Reading an antibody interface on the protease Prp

One glutamate stands out on this target's surface: in the starting design, four separate light-chain residues touch it. It belongs to a strand-and-loop stretch rich in acidic side chains, and much of what follows concerns how a binder can live beside them. The target is the ribosomal-processing cysteine protease Prp from Bacillota, and the sequence shown may be one domain of it.

Target: MIEGKIIKNEAKDIISISVMGHADSDEYGEDIICAAVSIYLTNTINTLTEIVEVEDFIEYEIGEGHFLLNVYYDNLDLEKKRETTLILESLKLALTSVEDSYGEYIKIVTEEVQ

The binder is an antibody Fv, a paired VH and VL.

Starting binder: VH: EVQLQQSGPGLVKPSQTLSLTCAISGDSISTKGSSWNWIRQSPSRGLEWLGRTFYRNPWLNDYAVSVKSRITINPDTSKNQFSLQLNSVTPEDTAVYYCARAGRIRGSGSRGRLTVVWGQGTMVTVSS VL: QAVVTQPASVSGSPGQSITISCTGTSSFFRYYNYVSWYQQHPGKAPKLIIYEVNKRPSGISYRFSGSKSGNTASLTISGLQAEDEANYYCSSGLYGGSFGGGTKVTVL

Backbone model:
């Protein structure tokens, strides 16, 4: 089971995404769901670091079955915040779409904090 | 400079709870961008990451699937420490346990984007 | 659950270069540049020496370098010294259940 947690602040900004575990798929596509999730996660981090260029505003840990992305908006200019927000909401959409199709292998929880 | 000092008993009986503490000096446990981790190492299984805690107001946890049902990692901000509790231990939980801080050290003269600082290790034997 | 494989041992003479391989079969390992290397001397904690294939943390000698091609990542130690005698572990990412079994480096 892949377990994802998406944390939003009061302003509805995504501040933390963690993804843990592995999908138990059948033998011919055993890691296909893991591969799809990994592509979305790594592309998001690469986009934030290489295209939006906000590496100084994020912390991340990437590994097999082990993902963390923390986003810090303090002093982030308005244009880069808009771009970052779009990319993170796109990631949330991708993860929840995988959950909609493969809910026995992946669960995504979105929580809001004060 | 961040330093980690571990404490806790080295002998635990089967079915009991393994309990370790990691004290932090040179930085706050609530530091932005830090994760506070437990890793163990045994001859038969090598290195295993067990879990982490980190601050995003609130405190958040991630646990390895293999131990998720038995593990708790707790921050203690007043003591600048974090703990490991592993319930229902068996001899297969015998290992050296390490705490570790991962993240970027801001304002400390860090060179490079990532650092990992380890505690000294605690040998824990699970035996009757 | 993903397994990465290392040789059990590698040896070299002082001043030479040695290479330690780390082979993974997962899609993550093959297509992404998130491989870490740890050095561990007997009785000591592991120390991160390479992350993201080829990046060195602060304080790590440039004698340690990393590379990756396809399913194989490599740690190269140039100018081998006696203090390099240790166990070396690769990992698919920074942490996780994908640590290799370790490679003992012996300096002859």
């Amino acid at each position: 089971m892949i377990e994802g947690k998406i944390i939003k602040n009061e302003a509805k900004d995504i501040i933390s995404i963690s993804v843990m575990g592995h999908a138990d798929s059948d033998e011919y596509g055993e890691d296909i769901i893991c591969a799809a999730v990994s592509i979305y996660l790594t592309n998001t981090i690469n986009t934030l670091t290489e295209i939006v260029e906000v590496e100084d505003f994020i912390e991340y840990e990437i590994g097999e079955g082990h993902f963390l992305l923390n986003v810090y908006y303090d002093n982030l200019d308005l244009e880069k915040k808009r771009e970052t927000t779009l990319i993170l909401e796109s990631l949330k959409l991708a993860l929840t779409s995988v959950e909609d199709s493969y809910g026995e292998y992946i669960k995504i929880v979105t929580e809001e904090v004060q | 400079e961040v330093q980690l000092q571990q404490s806790g008993p080295g002998l635990v009986k089967p079915s009991q709870t393994l309990s370790l503490t990691c004290a932090i000096s040179g930085d706050s446990i609530s530091t932005k961008g830090s994760s506070w981790n437990w890793i163990r190492q045994s001859p038969s299984r090598g290195l295993e990451w067990l879990g982490r805690t980190f601050y995003r107001n609130p405190w958040l946890n991630d646990y390895a699937v293999s131990v998720k049902s038995r593990i708790t990692i707790n921050p203690d901000t007043s003591k600048n420490q974090f703990s490991l509790q592993l319930n229902s231990v068996t001899p297969e939980d015998t290992a050296v346990y390490y705490c570790a801080r991962a993240g970027r050290i801001r304002g400390s003269g860090s060179r490079g984007r990532l650092t990992v600082v380890w505690g000294q290790g605690t040998m824990v034997t699970v035996s009757s | 659950q993903a397994v990465v494989t290392q040789p059990a041992s590698v040896s070299g003479s002082p001043g030479q270069s040695i290479t330690i391989s780390c082979t993974g079969t997962s899609s993550f390992f093959r297509y992404y540049n998130y491989v870490s290397w740890y050095q561990q001397h007997p009785g000591k904690a592991p120390k991160l020496i390479i992350y993201e294939v080829n990046k060195r943390p602060s304080g790590i000698s440039y004698r340690f370098s990393g590379s990756k091609s396809g399913n194989t990542a490599s740690l190269t130690i140039s100018g081998l010294q006696a203090e390099d005698e240790a166990n070396y572990y690769c990992s698919s990412g920074l942490y996780g259940g994908s640590f290799g079994g370790g490679t003992k480096v012996t300096v002859l």

The glutamate is Glu64. Binder residues carry the prefix H: or L:, and residues without a prefix belong to the target. Numbering runs sequentially along each chain shown. Both the structures and the outcomes here are computed at the binding interface, not measured in a lab. Each step modifies the parent, the best design so far, and only a better result replaces it.

The first step combines H:p.Gly33Glu, L:p.Ser27Phe and L:p.Leu94Phe. With these in place, the binder is predicted to underperform the parent by a wide margin. In the parent, the backbone of H:Gly33 hydrogen-bonds to Tyr72, while L:Leu94 packs against Glu61 and pairs backbone to backbone with Ile62. H:Glu33 makes only slight contact with Glu59 and Tyr72, and L:Phe94 keeps Glu61 but loses Ile62. L:Phe27 does gain packing on Ala35 and Ile39. One likely problem is a new negative charge beside Glu59, though the three substitutions can't be separated. The parent stays.

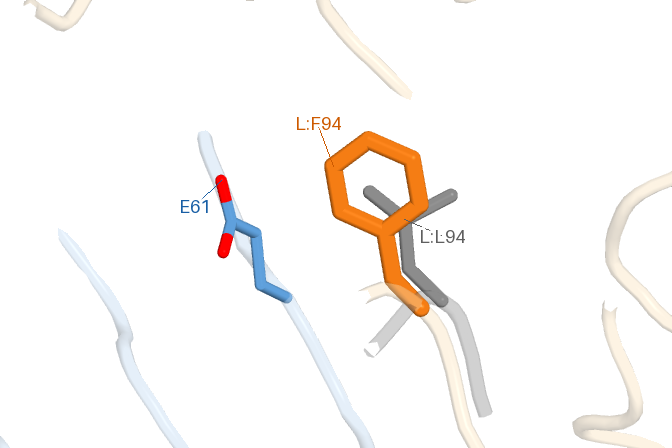
L:p.Leu94Phe beside Glu61, with the old side chain in gray, the new one in orange and the target in blue. Throughout, dashed lines are the polar contacts of just the one model drawn; the text counts only contacts that most of the models share.

Next come H:p.Gly33Ser, H:p.Arg113Tyr and L:p.Ser92Arg. It would seem that this set leaves predicted affinity for the target much lower. L:Ser92 hydrogen-bonds to Glu64 and also pairs with it through the backbone; H:Arg113 has no steady target contact. The model can't place the new version with confidence, so there are no replacement contacts to trust. Arginine's charge should suit Glu64, so its bulk may be the trouble at position 92, but the set doesn't isolate it. The parent is unchanged.

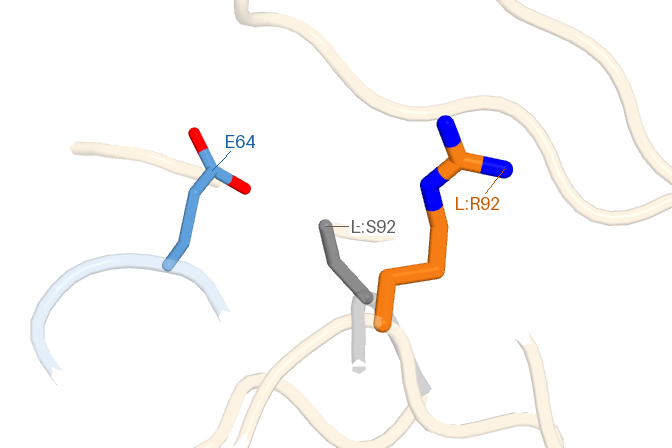
L:p.Ser92Arg near Glu64, laid onto the earlier design's pose.

The following step is a single substitution, L:p.Leu94Pro. Once it is made, the predicted interaction with the target is badly undermined. L:Leu94 is the residue that packs on Glu61 and shares a backbone pairing with Ile62, and the proline version has no reliable predicted placement. Proline is rigid and lacks the backbone N–H of other residues, so it may be a poor fit where the backbone itself does the binding. The parent keeps leucine.

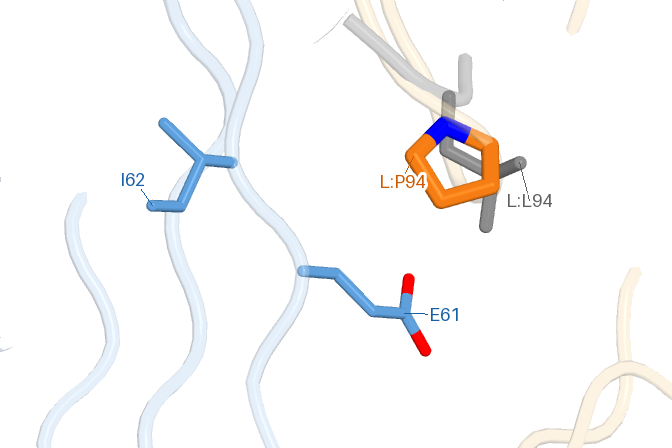
L:p.Leu94Pro near Glu61 and Ile62, laid onto the earlier design's pose.

Now H:p.Asn61Trp, L:p.Tyr34Gln and L:p.Glu52Trp go in together. According to the prediction, they make the binder far worse at holding the target. H:Asn61 gives a backbone hydrogen bond to Lys5, L:Tyr34 hydrogen-bonds to Asn46 and packs on Ile62, and L:Glu52 only grazes Tyr60. The new arrangement is too uncertain to read. Glutamine has no aromatic ring to lay against Ile62, which may contribute, but the two tryptophans could matter as much. The parent stands.

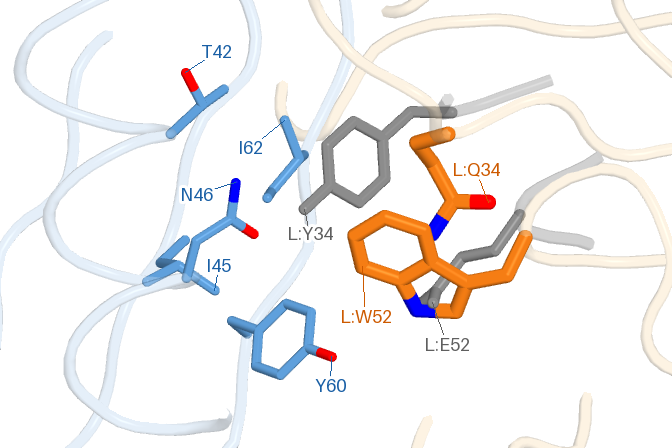
L:p.Glu52Trp and L:p.Tyr34Gln near Thr42, Ile45, Asn46, Tyr60 and Ile62, laid onto the earlier design's pose.

H:p.Ala102Phe is tried alone. With it in place, the binder is predicted to fall far behind the parent. H:Ala102 makes only a slight contact with Glu61, and the phenylalanine version can't be placed confidently. A large hydrophobic ring next to an acid is a plausible mismatch. Alanine remains in the parent.

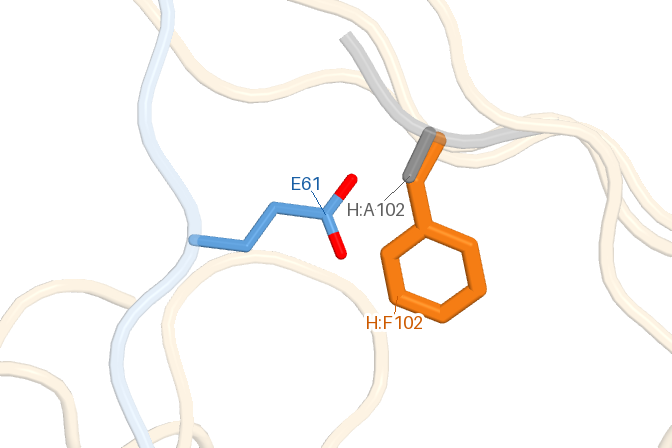
H:p.Ala102Phe near Glu61, laid onto the earlier design's pose.

The next step joins H:p.Arg56Tyr, L:p.Tyr32Phe and L:p.Tyr95Leu. It would seem that the trio leaves predicted affinity for the target higher. H:Arg56 had packed on Ile15, Asn70 and Tyr72, with side-chain hydrogen bonds to Asn70 and to the backbone of Ile15 and Val71. H:Tyr56 packs on Ile15, Val71 and Tyr72 and keeps the bond to Val71's backbone. L:Phe32 holds Ile39 and Thr42 and adds Ser38; L:Leu95 gives up packing on His66 for a backbone hydrogen bond to Glu61. There are costs too: H:Arg52 trades its salt bridge with Glu61 for a hydrogen bond to Asn70. Dropping a polar hydroxyl near Ile39 may help, but credit belongs to the set. All three carry forward in a new parent.

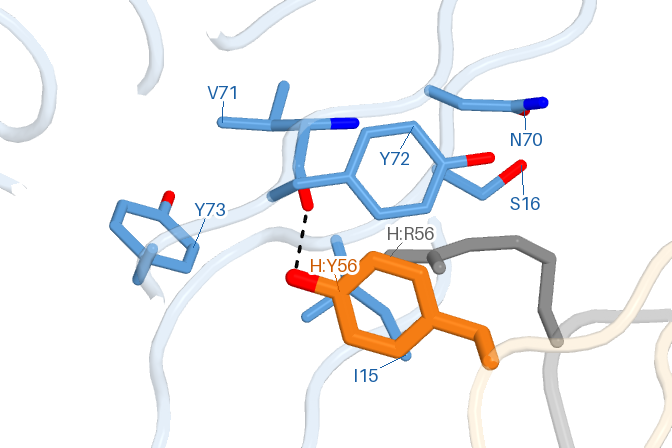
H:p.Arg56Tyr among Ile15, Ser16, Asn70, Val71, Tyr72 and Tyr73.

Onto that parent go H:p.Arg52Gly, L:p.Gly96Tyr and L:p.Gly97Ser. Once they are made, the predicted interaction with the target is severely undermined. H:Arg52 had packed on Leu68 and bonded to Asn70; H:Gly52 has no steady contact, as might be expected without a side chain. L:Tyr96, by contrast, gains plenty, packing on Glu61, Ile62, Gly63 and His66. L:Ser97 still only brushes Glu64. The whole binder shifts, and H:Trp49 loses Met20 and His66, so the busy tyrosine doesn't rescue the set. The parent stays.

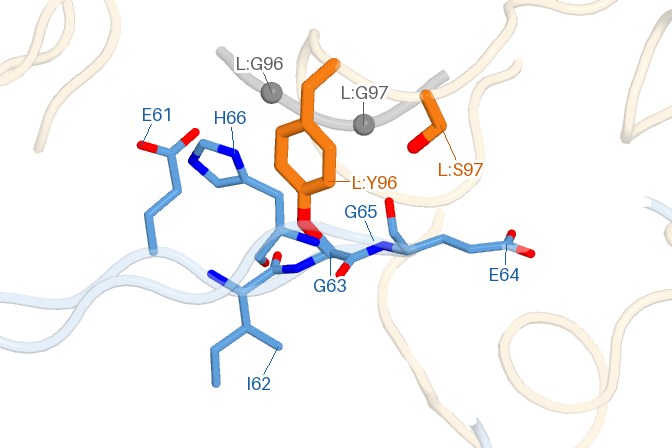
L:p.Gly96Tyr and L:p.Gly97Ser near Glu61, Ile62, Gly63, Glu64, Gly65 and His66.

L:p.Gly97His follows on its own. According to the prediction, it makes the binder far worse at holding the target. L:Gly97 lightly touches Glu64 and His66; L:His97 lightly touches His22 and Glu64. Elsewhere, H:Arg52 regains its salt bridge with Glu61 but loses Asn70, and H:Asp62 no longer packs on Leu68. These contacts don't explain so large a drop. Glycine stays in the parent.

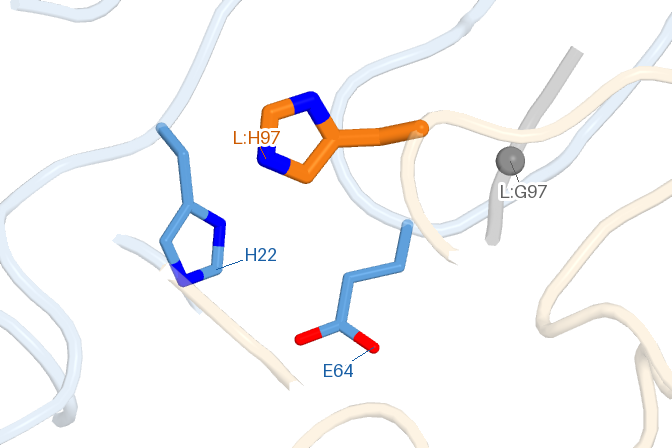
L:p.Gly97His near His22 and Glu64.

Another single substitution is L:p.Ser92His. With it in place, the binder is predicted to trail the parent by a long way. L:His92 keeps a hydrogen bond to Glu64 but not the backbone pairing that L:Ser92 had. The binder shifts, and H:Asn61 and H:Asp62 both let go of Lys5, although H:Arg52 regains Glu61. The larger ring may be hard to accommodate where serine sits close to the target's backbone. Serine stays.

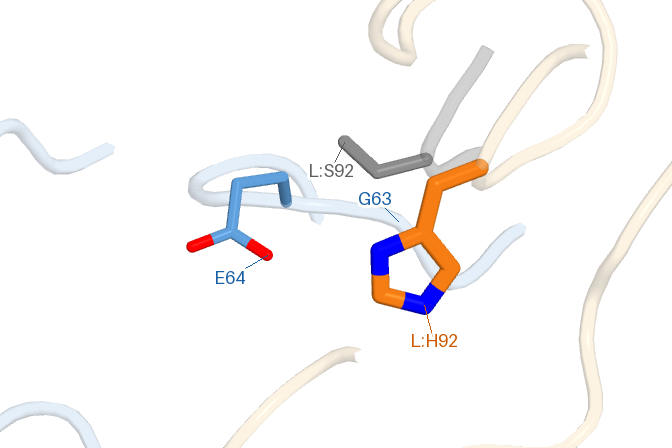
L:p.Ser92His near Gly63 and Glu64.

H:p.Tyr56Asp revisits a position already altered in the parent. It would seem that this substitution leaves predicted affinity for the target higher. Locally it looks like a loss: H:Tyr56 touched Ile15, Val71 and Tyr72, while H:Asp56 packs only on Tyr72. Elsewhere, H:Lys32 forms a salt bridge with Asp74 and H:Leu60 packs on Ile15. Those gains may outweigh the local losses, though the contacts don't prove it. Aspartate enters the new parent.

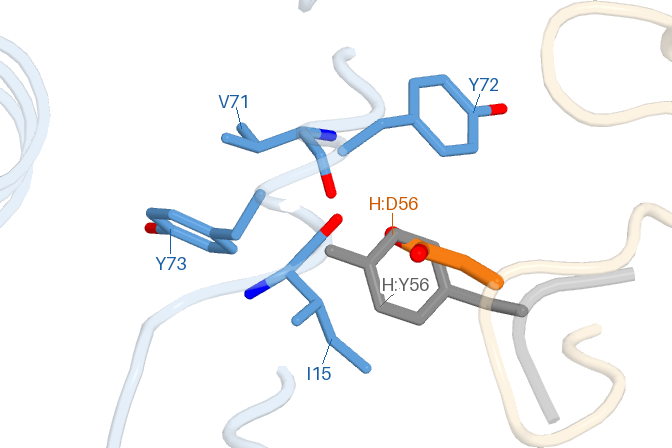
H:p.Tyr56Asp near Ile15, Val71, Tyr72 and Tyr73.

The next set is H:p.Phe54Met, H:p.Ile105Lys and L:p.Gly93Arg. Once it is made, the predicted interaction with the target is heavily undermined. H:Phe54 packs on Asn70, H:Ile105 has no steady contact, and L:Gly93 lightly touches Ile62 and Gly63. No trustworthy arrangement emerges for the new version. Swapping the smallest residue for a long, charged one at L:93 is a possible culprit, but it isn't isolated. The parent holds.

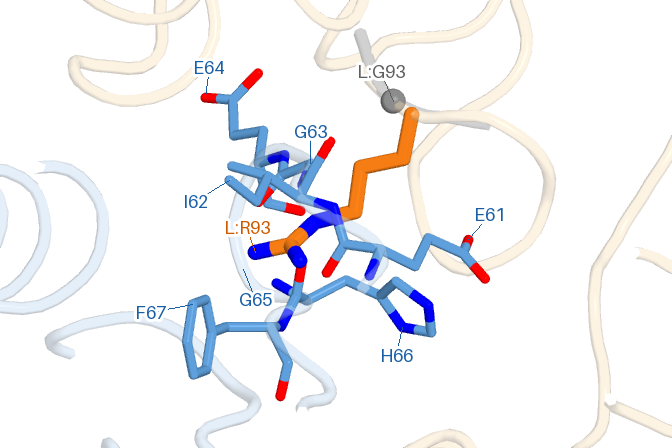
L:p.Gly93Arg near Glu61, Ile62, Gly63, Glu64, Gly65, His66 and Phe67, laid onto the earlier design's pose.

H:p.Arg104Lys is a like-for-like change of charge. According to the prediction, it makes the binder no better or worse at holding the target. H:Arg104 forms a salt bridge with Glu59, packs on Glu59 and Tyr60, and reaches Tyr60's backbone. H:Lys104 moves its salt bridge to Glu55 while still packing on Glu59, and both versions keep a backbone hydrogen bond to Glu59. Preserving the positive charge among acids probably explains the tie. The parent retains arginine.

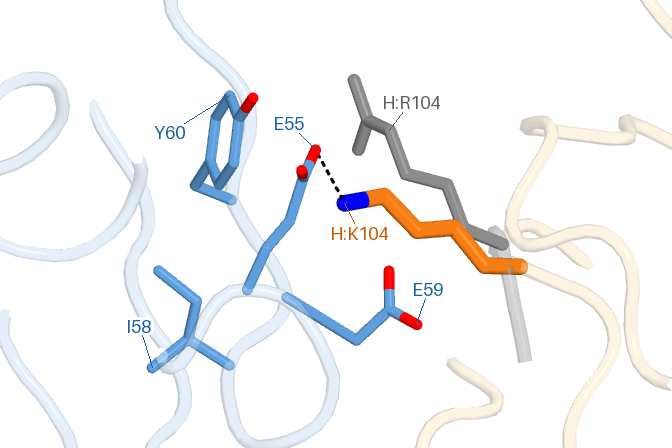
H:p.Arg104Lys near Glu55, Ile58, Glu59 and Tyr60.

H:p.Asp56Arg, L:p.Phe32Tyr and L:p.Gly96Leu are made together. With them in place, the binder is predicted to do far worse than the parent. H:Arg56 regains hydrogen bonds to the backbone of Ile15 and Val71 and packs on Asn70 and Tyr72. Yet H:Lys32 loses its salt bridge with Asp74, L:Tyr32 loses Ser38, and the backbone bond at L:96 moves from Glu61 to His66. More contacts at position 56 clearly don't guarantee a better prediction, and the cause can't be pinned to one change. The parent remains.

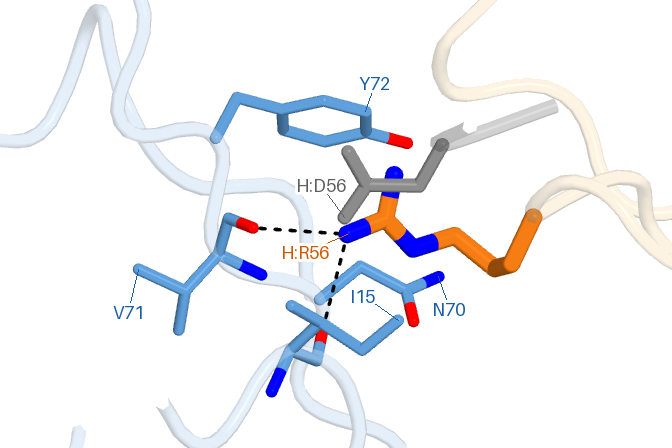
H:p.Asp56Arg near Ile15, Asn70, Val71 and Tyr72.

H:p.Lys32Asn, H:p.Arg52Tyr and H:p.Arg111Phe replace three basic residues. It would seem that they leave predicted affinity for the target much lower. H:Lys32 packs on Tyr72 and pairs with Asp74, H:Arg52 packs on Leu68 and bonds to Asn70, and H:Arg111 packs on Glu55 and Asp56 with a salt bridge to Glu55. The replacement can't be placed confidently. Removing positive charge opposite acids is a reasonable explanation for the set as a whole. The parent stays as it is.

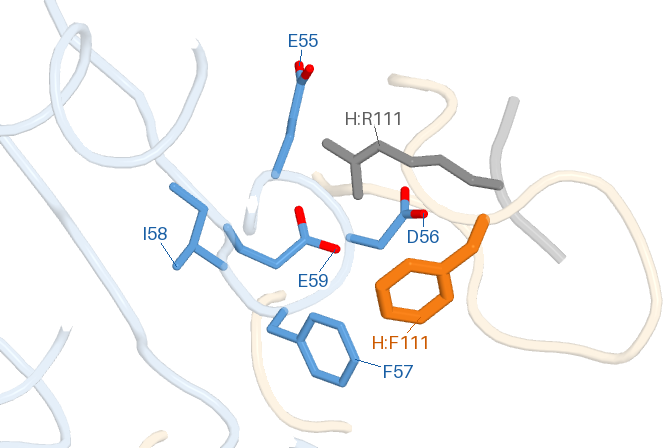
H:p.Arg111Phe near Glu55, Asp56, Phe57, Ile58 and Glu59.

The overall best is therefore the parent carrying H:Asp56, L:Phe32 and L:Leu95, predicted to be far better than the starting design.

Final binder: VH: EVQLQQSGPGLVKPSQTLSLTCAISGDSISTKGSSWNWIRQSPSRGLEWLGRTFYDNPWLNDYAVSVKSRITINPDTSKNQFSLQLNSVTPEDTAVYYCARAGRIRGSGSRGRLTVVWGQGTMVTVSS VL: QAVVTQPASVSGSPGQSITISCTGTSSFFRYFNYVSWYQQHPGKAPKLIIYEVNKRPSGISYRFSGSKSGNTASLTISGLQAEDEANYYCSSGLLGGSFGGGTKVTVL

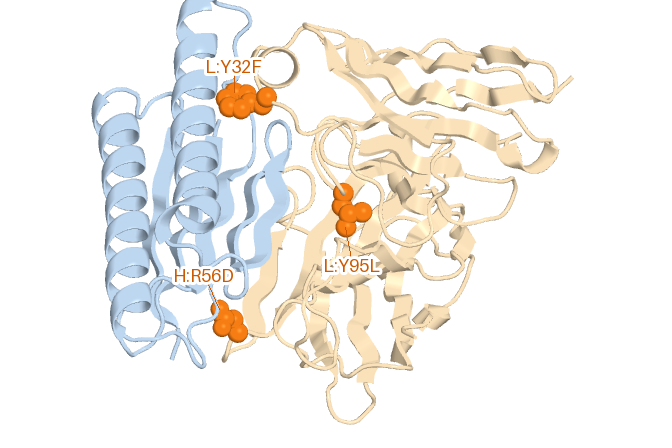
The whole final complex, with the target in pale blue, the binder in pale orange and the side chains that differ from the start as orange spheres.

What does this target want? On the heavy chain, the predictions favor positive charge facing the acids: H:Arg104 or lysine for Glu59 and Glu55, H:Arg111 for Glu55, and H:Lys32 for Asp74. H:Arg52 looks worth keeping for Leu68 and Asn70, though the evidence at 32, 52 and 111 comes only from grouped changes. At H:56, aspartate is favored over tyrosine in a direct comparison; arginine's disadvantage is less certain. H:102 favors small alanine over phenylalanine.

On the light chain, the predictions favor a compact loop against Glu61, Ile62 and Glu64. Keep serine at L:92 and glycine at L:97, where histidine alone is costly at either position, and keep leucine rather than proline at L:94. Glycine at L:93 and L:96 also seems prudent, with less certainty. An aromatic ring at L:32 suits Ile39 and Thr42, with phenylalanine tentatively ahead of tyrosine. Above all, avoid bulk where the backbone does the holding, and don't judge a substitution by its contact list alone.